Mutational analysis of a minibinder against an Lrp/AsnC family regulator

The site addressed here, on an Lrp/AsnC family transcriptional regulator from Burkholderiaceae, posed a problem of mixed chemistry. Its helices and loops placed aliphatic side chains beside charged ones and beside glycines, which offer little but backbone. A binder had to cover the nonpolar surface without burying polar groups that lacked partners. No binding measurements entered this work, and every structure and effect described was predicted.

Target sequence: MQASQTQIDAFNSLSTKEISDTQKRIVETFGGDLRLTFTREEIAARVSLKVATVCGRVNELVKAGVLAGRGDTKRPGHRNKEQLIGLPVEVAA

Starting design, an 89-residue minibinder: SMRLEEAKKGLEKVFDNGLDEAAIKALEEAKKYADDEVKKLLQNAINLIQKGDSYLAKLLIKIIMEHQEKTGKNPKALEILLKFFIANA

Modelled complex:
Amino acid sequence: MQASQTQIDAFNSLSTKEISDTQKRIVETFGGDLRLTFTREEIAARVSLKVATVCGRVNELVKAGVLAGRGDTKRPGHRNKEQLIGLPVEVAA
Amino acid sequence: SMRLEEAKKGLEKVFDNGLDEAAIKALEEAKKYADDEVKKLLQNAINLIQKGDSYLAKLLIKIIMEHQEKTGKNPKALEILLKFFIANA
């Protein structure tokens, strides 16, 4: 049995829901705390998802303005700085 | 605050009630009284509504209102948003 266009459309609709649910989980890890920042790796650990999945979702959220880059950090044992991600408002001290 | 929590209830309903254009107008009005950072966030929310990304728009608007209440930086912008969303609670 070949996949129909209707079956392909249904599959795409389910993938969209999974993307939205993952975005929601990522935003919720910040718990509304404007001071929290995490790397993509740290977010992935907190939501128990693969880093590659989280990278895609974070990039979408940053492009949409729901999350923002909040500077960089250099972690021990890493050659390159990693971008810190947080809520998209500046926090005084 | 009680007003912020009531506004959040209205925010949860606004797009299901078909008030997308009214929400955009309220966000545009709030932008007139916001600093540059919050102006950009409000514009991002408008863009999300126009794209049909109402779930992300609601998240961002909630963040904006919470931030403004905590900091007190843009009180007129916050008042405009609170009045609009409370009226639709």

The starting design approached the target with its third and fourth helices. Each variant was made from the baseline, meaning the best design up to that point, and was compared with it.

Carrying Q68E, the binder was predicted to bind about as well as the baseline. Neither Gln68 nor Glu68, on its fourth helix, kept a stable contact with the target, so the added negative charge presumably had little to act on. The mutation was not retained.

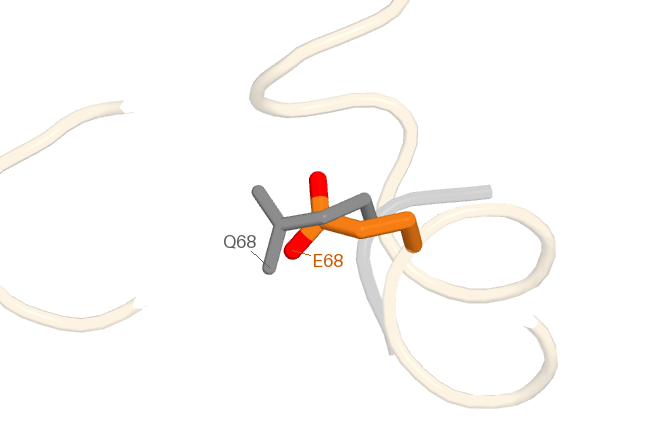
Q68E, with the old side chain in gray and the new in orange; target residues, blue in the close-ups, are here too distant to be drawn. Each close-up shows one of several predicted models, with close polar atoms joined by dashes; only those that persist from model to model count as bonds in the text.

L60N on the binder lowered predicted binding. Leu60, on the fourth helix, had rested against the target's Val66, whereas the asparagine variant could not be placed reliably on the target. A short polar amide was probably a poor substitute beside a valine, and leucine was kept.

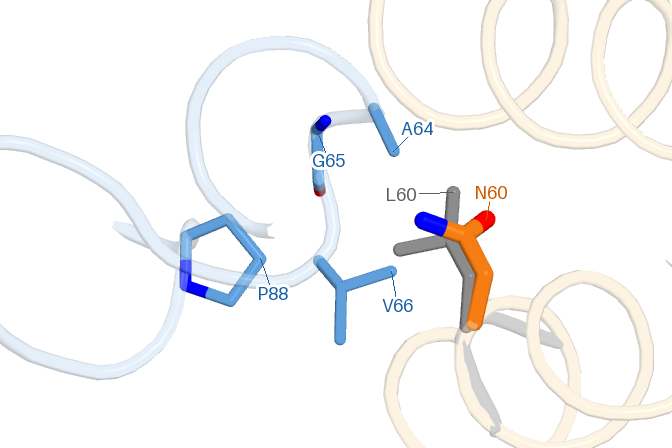
L60N, overlaid on the earlier design's pose, with target Ala64, Gly65, Val66 and Pro88.

In silico, E37M left affinity essentially unchanged. Glu37, on the binder's third helix, had contacted the target's Val89 and Glu90 and formed a hydrogen bond to the Glu90 backbone, while bringing two negative charges close together. Methionine preserved the contacts but removed both the bond and the repulsion, effects that may have cancelled. The baseline stood.

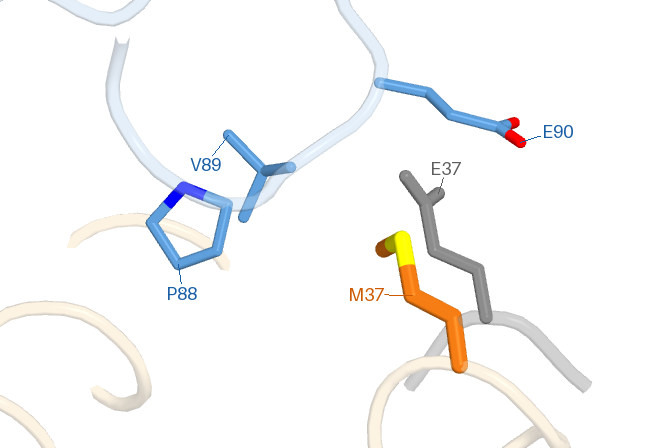
E37M with target Pro88, Val89 and Glu90.

Predicted binding strength for the L56V variant was lower than for the baseline. Leu56, on the fourth helix, had only grazed the target's Gln23, Leu61, Ala64 and Val66, yet valine left the binding geometry uncertain. Its shorter reach or its weaker preference for helices could have been responsible. Leu56 remained.

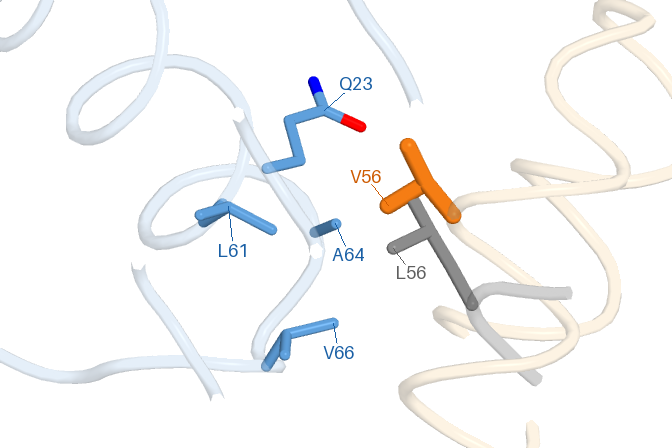
L56V with target Gln23, Leu61, Ala64 and Val66.

The binder bearing L41D was expected to hold the target far more weakly than the baseline did. Leu41, on the third helix, had lain against the target's Pro88, and no dependable complex emerged with aspartate. A proline ring offers nothing to compensate a carboxylate for the water it must shed, which probably explained the loss. The variant was discarded.

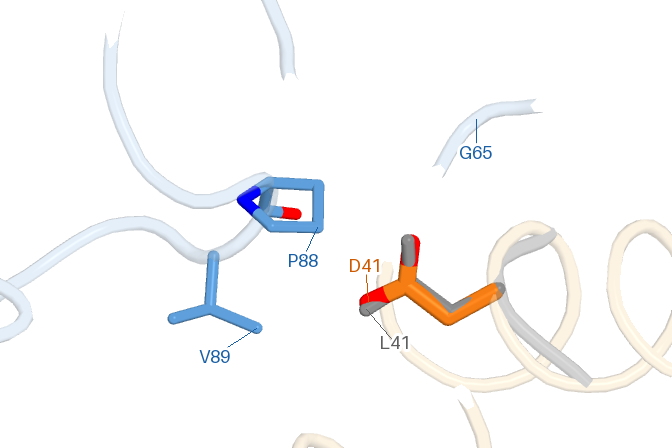
L41D, overlaid on the earlier design's pose, with target Gly65, Pro88 and Val89.

With I63H, modelled recognition of the target deteriorated sharply. Ile63, on the fourth helix, had made nonpolar contact with the target's Leu87 and Pro88, while the histidine variant had no well-defined binding mode. A rigid imidazole ring may have fitted this space poorly. Isoleucine stayed in the baseline.

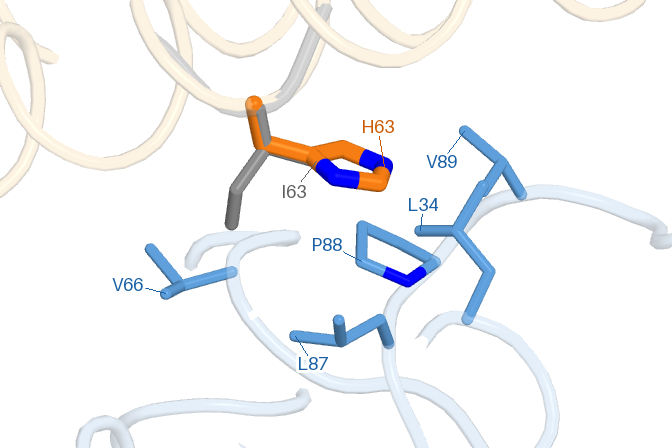
I63H, overlaid on the earlier design's pose, with target Leu34, Val66, Leu87, Pro88 and Val89.

Carrying Y55F, the binder was predicted to bind better, and this variant became the baseline. Tyr55, on the fourth helix, had leaned on the target's Lys24. Phenylalanine, lacking the hydroxyl, met Ser20 instead, and the binder's Leu59 took up contact with Lys24. The benefit may have come from this rearrangement more than from the ring's own new contact.

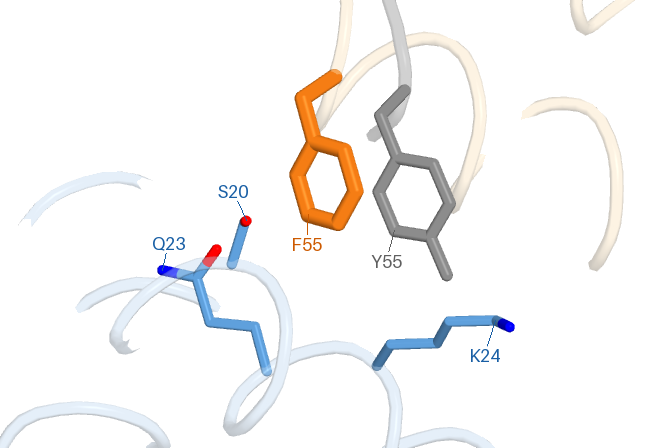
Y55F with target Ser20, Gln23 and Lys24.

L60Q on the binder reduced predicted binding severely. The leucine contact with the target's Val66 gave way to a complex that could not be modelled with confidence. Glutamine reaches further than asparagine but offered no rescue, suggesting that an amide was unsuitable here at either length. Leucine was again kept.

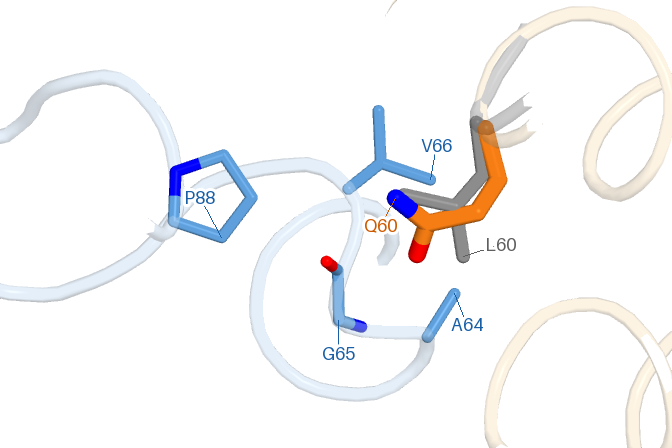
L60Q, overlaid on the earlier design's pose, with target Ala64, Gly65, Val66 and Pro88.

In silico, L60F lowered affinity by a wide margin. Replacing the leucine beside the target's Val66 with an aromatic ring again left the binder without a trustworthy placement. Hydrophobicity alone was apparently insufficient, and leucine's size and shape seemed to matter as well. The mutation was dropped.

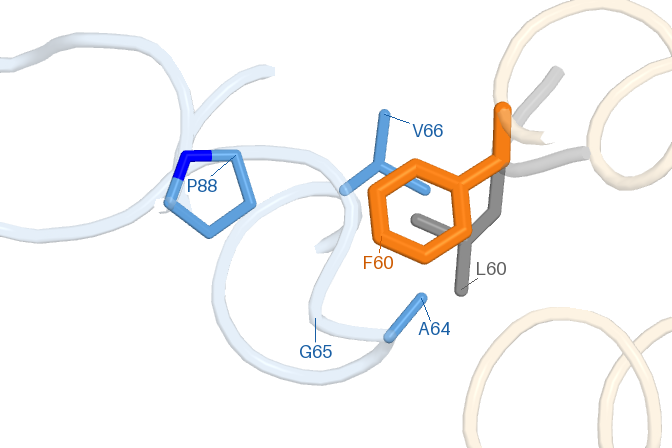
L60F with target Ala64, Gly65, Val66 and Pro88.

Computed binding strength for the L56F variant was roughly level with the baseline. Phenylalanine made fuller contact with the target's Gln23, Leu61, Ala64 and Val66 than leucine had, but the binder's Leu48 lost its contact with Ala64, possibly offsetting the gain. Position 56 thus tolerated enlargement better than shortening, and the baseline was unchanged.

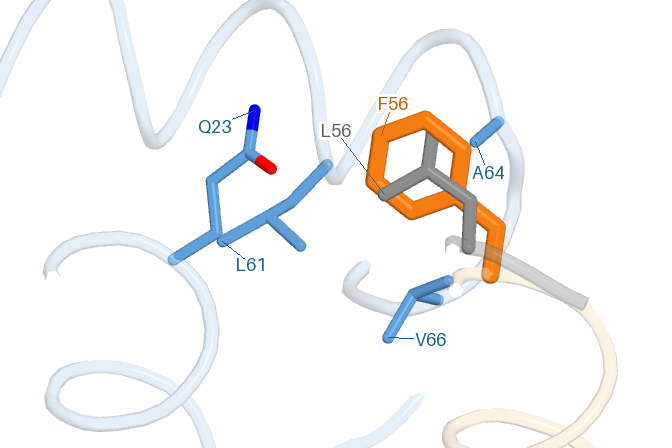
L56F with target Gln23, Leu61, Ala64 and Val66.

The binder bearing F55L/I63W was predicted to associate with the target far less well than the baseline. Phe55 had contacted the target's Ser20, and Ile63 by then lay against Val27 and Leu87, but the double variant yielded no credible arrangement. Crowding by tryptophan would be consistent with the histidine result, although the two mutations were not tested separately. Neither was carried forward.

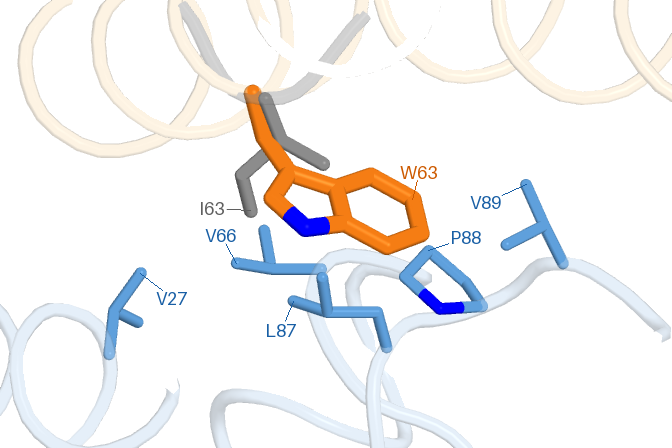
I63W from the double variant, overlaid on the earlier design's pose, with target Val27, Val66, Leu87, Pro88 and Val89.

With E66I, modelled recognition of the target improved greatly, giving a new baseline. Glu66, on the binder's fourth helix, had held no lasting contact, and isoleucine only brushed the target's Gly31 and Gly32. Elsewhere, however, the binder's Glu37 gained contact with Leu34, its Lys40 with Pro88 and its Ile63 with Gly32. Removing a carboxylate near the glycine loop may have allowed the binder to settle more closely, since the light direct contact hardly accounted for so large an effect.

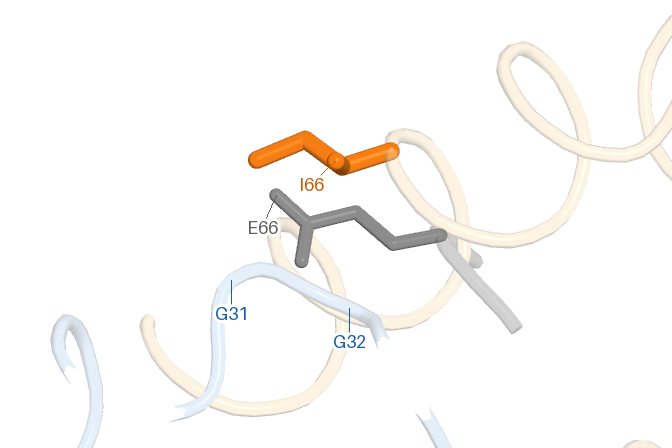
E66I with target Gly31 and Gly32.

Carrying E37P/I63Q, the binder was predicted to bind better, and both mutations entered the baseline. Glu37 had touched the target's Leu34 and Val89, of which proline kept only Val89. Ile63 had contacted Val27, Gly31, Gly32 and Leu87; glutamine retained Val27 and Leu87 and formed a hydrogen bond to the Gly32 backbone. The binder's Leu59 also reached Gln23, and its Ile66 sat more firmly on Gly32. A flexible side chain with a polar tip plausibly suited this boundary between aliphatic surface and exposed backbone, but the gain could not be assigned to either mutation alone.

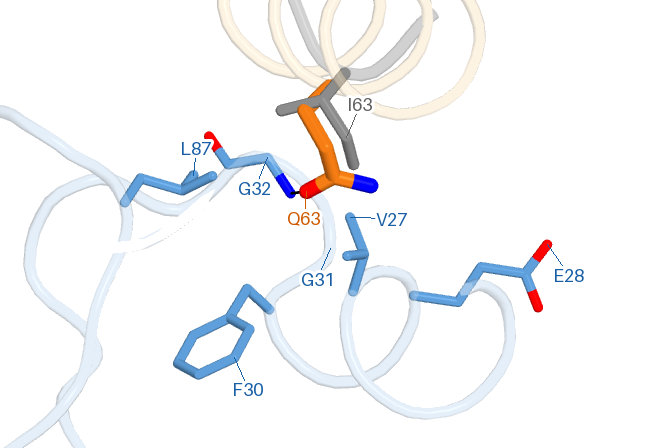
I63Q from the double variant with target Val27, Glu28, Phe30, Gly31, Gly32 and Leu87.

L41S/K70R on the binder weakened predicted binding. Serine exchanged the nonpolar contacts of Leu41 with the target's Pro88 and Val89 for a hydrogen bond to the Pro88 backbone. On the fourth helix, Lys70 had bonded to the backbone of the target's Gly31, whereas arginine lay against Asp33 and formed a salt bridge with it. The binder also gained contacts from Lys40 to Val89 and from Leu56 and Leu60 to Val66. These additions apparently did not repay what was lost. A cost at position 41 would agree with L41D, but the effects were not separable, and the pair was set aside.

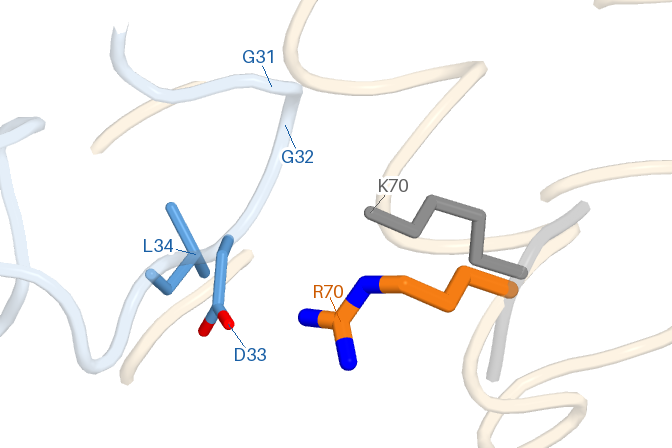
K70R from the double variant with target Gly31, Gly32, Asp33 and Leu34.

In silico, L60E lowered affinity drastically. In this baseline Leu60 only skimmed the target's Gly65, Val66 and Leu87, yet the glutamate variant found no convincing position on the target. Charge was probably costly in these largely nonpolar surroundings, and leucine may also have supported the binder's own fold. It was retained.

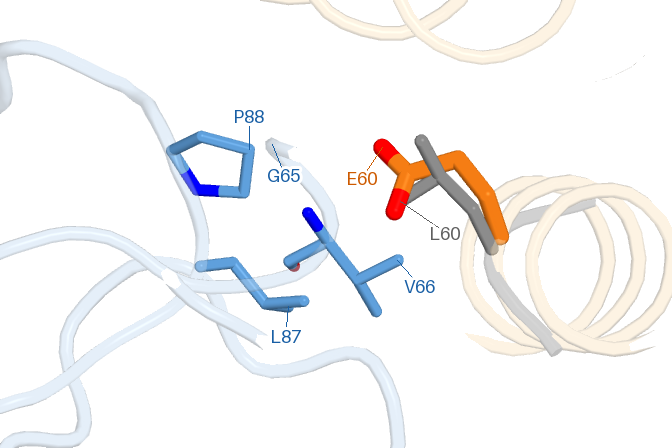
L60E, overlaid on the earlier design's pose, with target Gly65, Val66, Leu87 and Pro88.

Predicted binding strength for the H67M variant was far below the baseline. His67, on the fourth helix, had contacted the target's Gly32 and Leu34 and formed a hydrogen bond to the Gly32 backbone. Methionine touched the same residues but could not supply the bond, which pointed to that polar interaction as the important one. Histidine stayed.

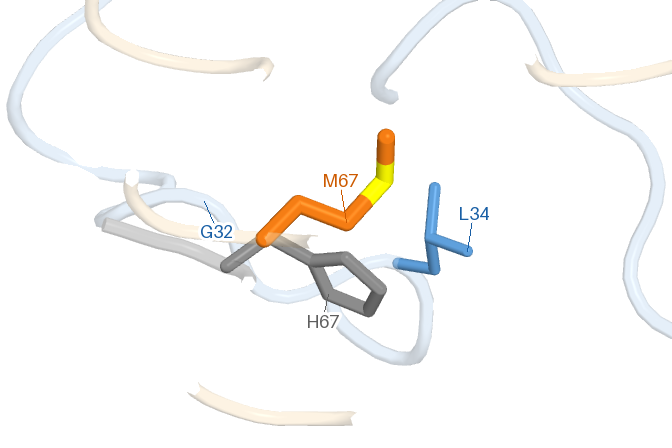
H67M with target Gly32 and Leu34.

The binder bearing F55N was expected to hold the target about as well as the baseline did. Asparagine gave up the phenylalanine contact with the target's Ser20 without forming a persistent replacement, and the binder's Lys62 came near the like-charged Lys24 of the target. The lack of a clear penalty suggested that the ring itself contributed little in this background. Phe55 was left in place.

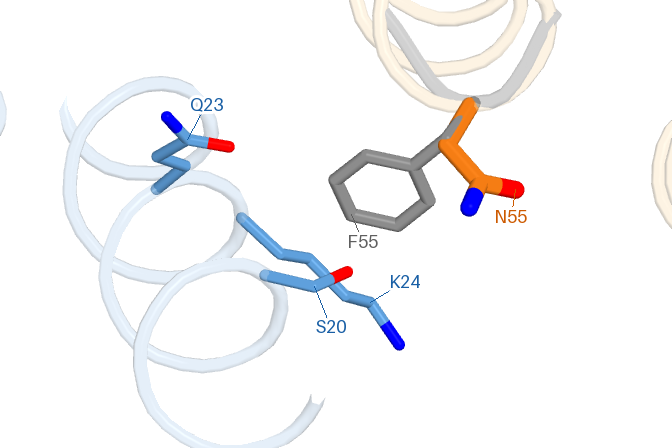
F55N with target Ser20, Gln23 and Lys24.

The best design overall was E37P/Y55F/I63Q/E66I. It was predicted to bind far better than the starting design, and its interface was modelled with confidence.

Final design: SMRLEEAKKGLEKVFDNGLDEAAIKALEEAKKYADDPVKKLLQNAINLIQKGDSFLAKLLIKQIMIHQEKTGKNPKALEILLKFFIANA

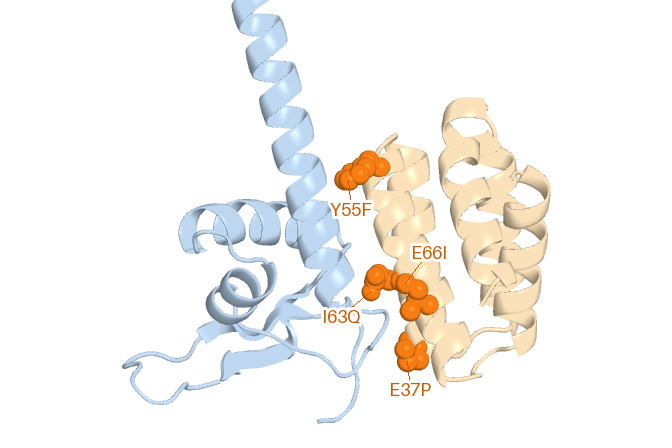
The final complex, with the target in pale blue, the binder in pale orange and the side chains that differ from the start as orange spheres.

Taken together, the predictions favored nonpolar coverage of the target's aliphatic surface and hydrogen bonds to its exposed backbone. Binder Leu41 belonged against Pro88 and Val89, and Leu60 near Val66, where amide, acidic and aromatic replacements all fared poorly. At the Gly31 and Gly32 loop, the favored set was His67, Gln63 and Lys70 as hydrogen-bonding partners, with nonpolar Ile66 alongside. The evidence was direct for positions 66 and 67, but came from paired mutations for Gln63 and Lys70. Binder Leu59 covered Gln23, Lys24 and Val27, Leu48 met Ala64, and Asn44 bonded to the Gly65 backbone, although none of these was varied.

Positions 37, 55 and 68 appeared more permissive, with phenylalanine preferred to tyrosine at 55, and position 56 accepted leucine or phenylalanine. The predictions argued against charge at 41 or 60, a carboxylate at 66, valine at 56, rings at 63 and loss of the hydrogen-bonding side chain at 67.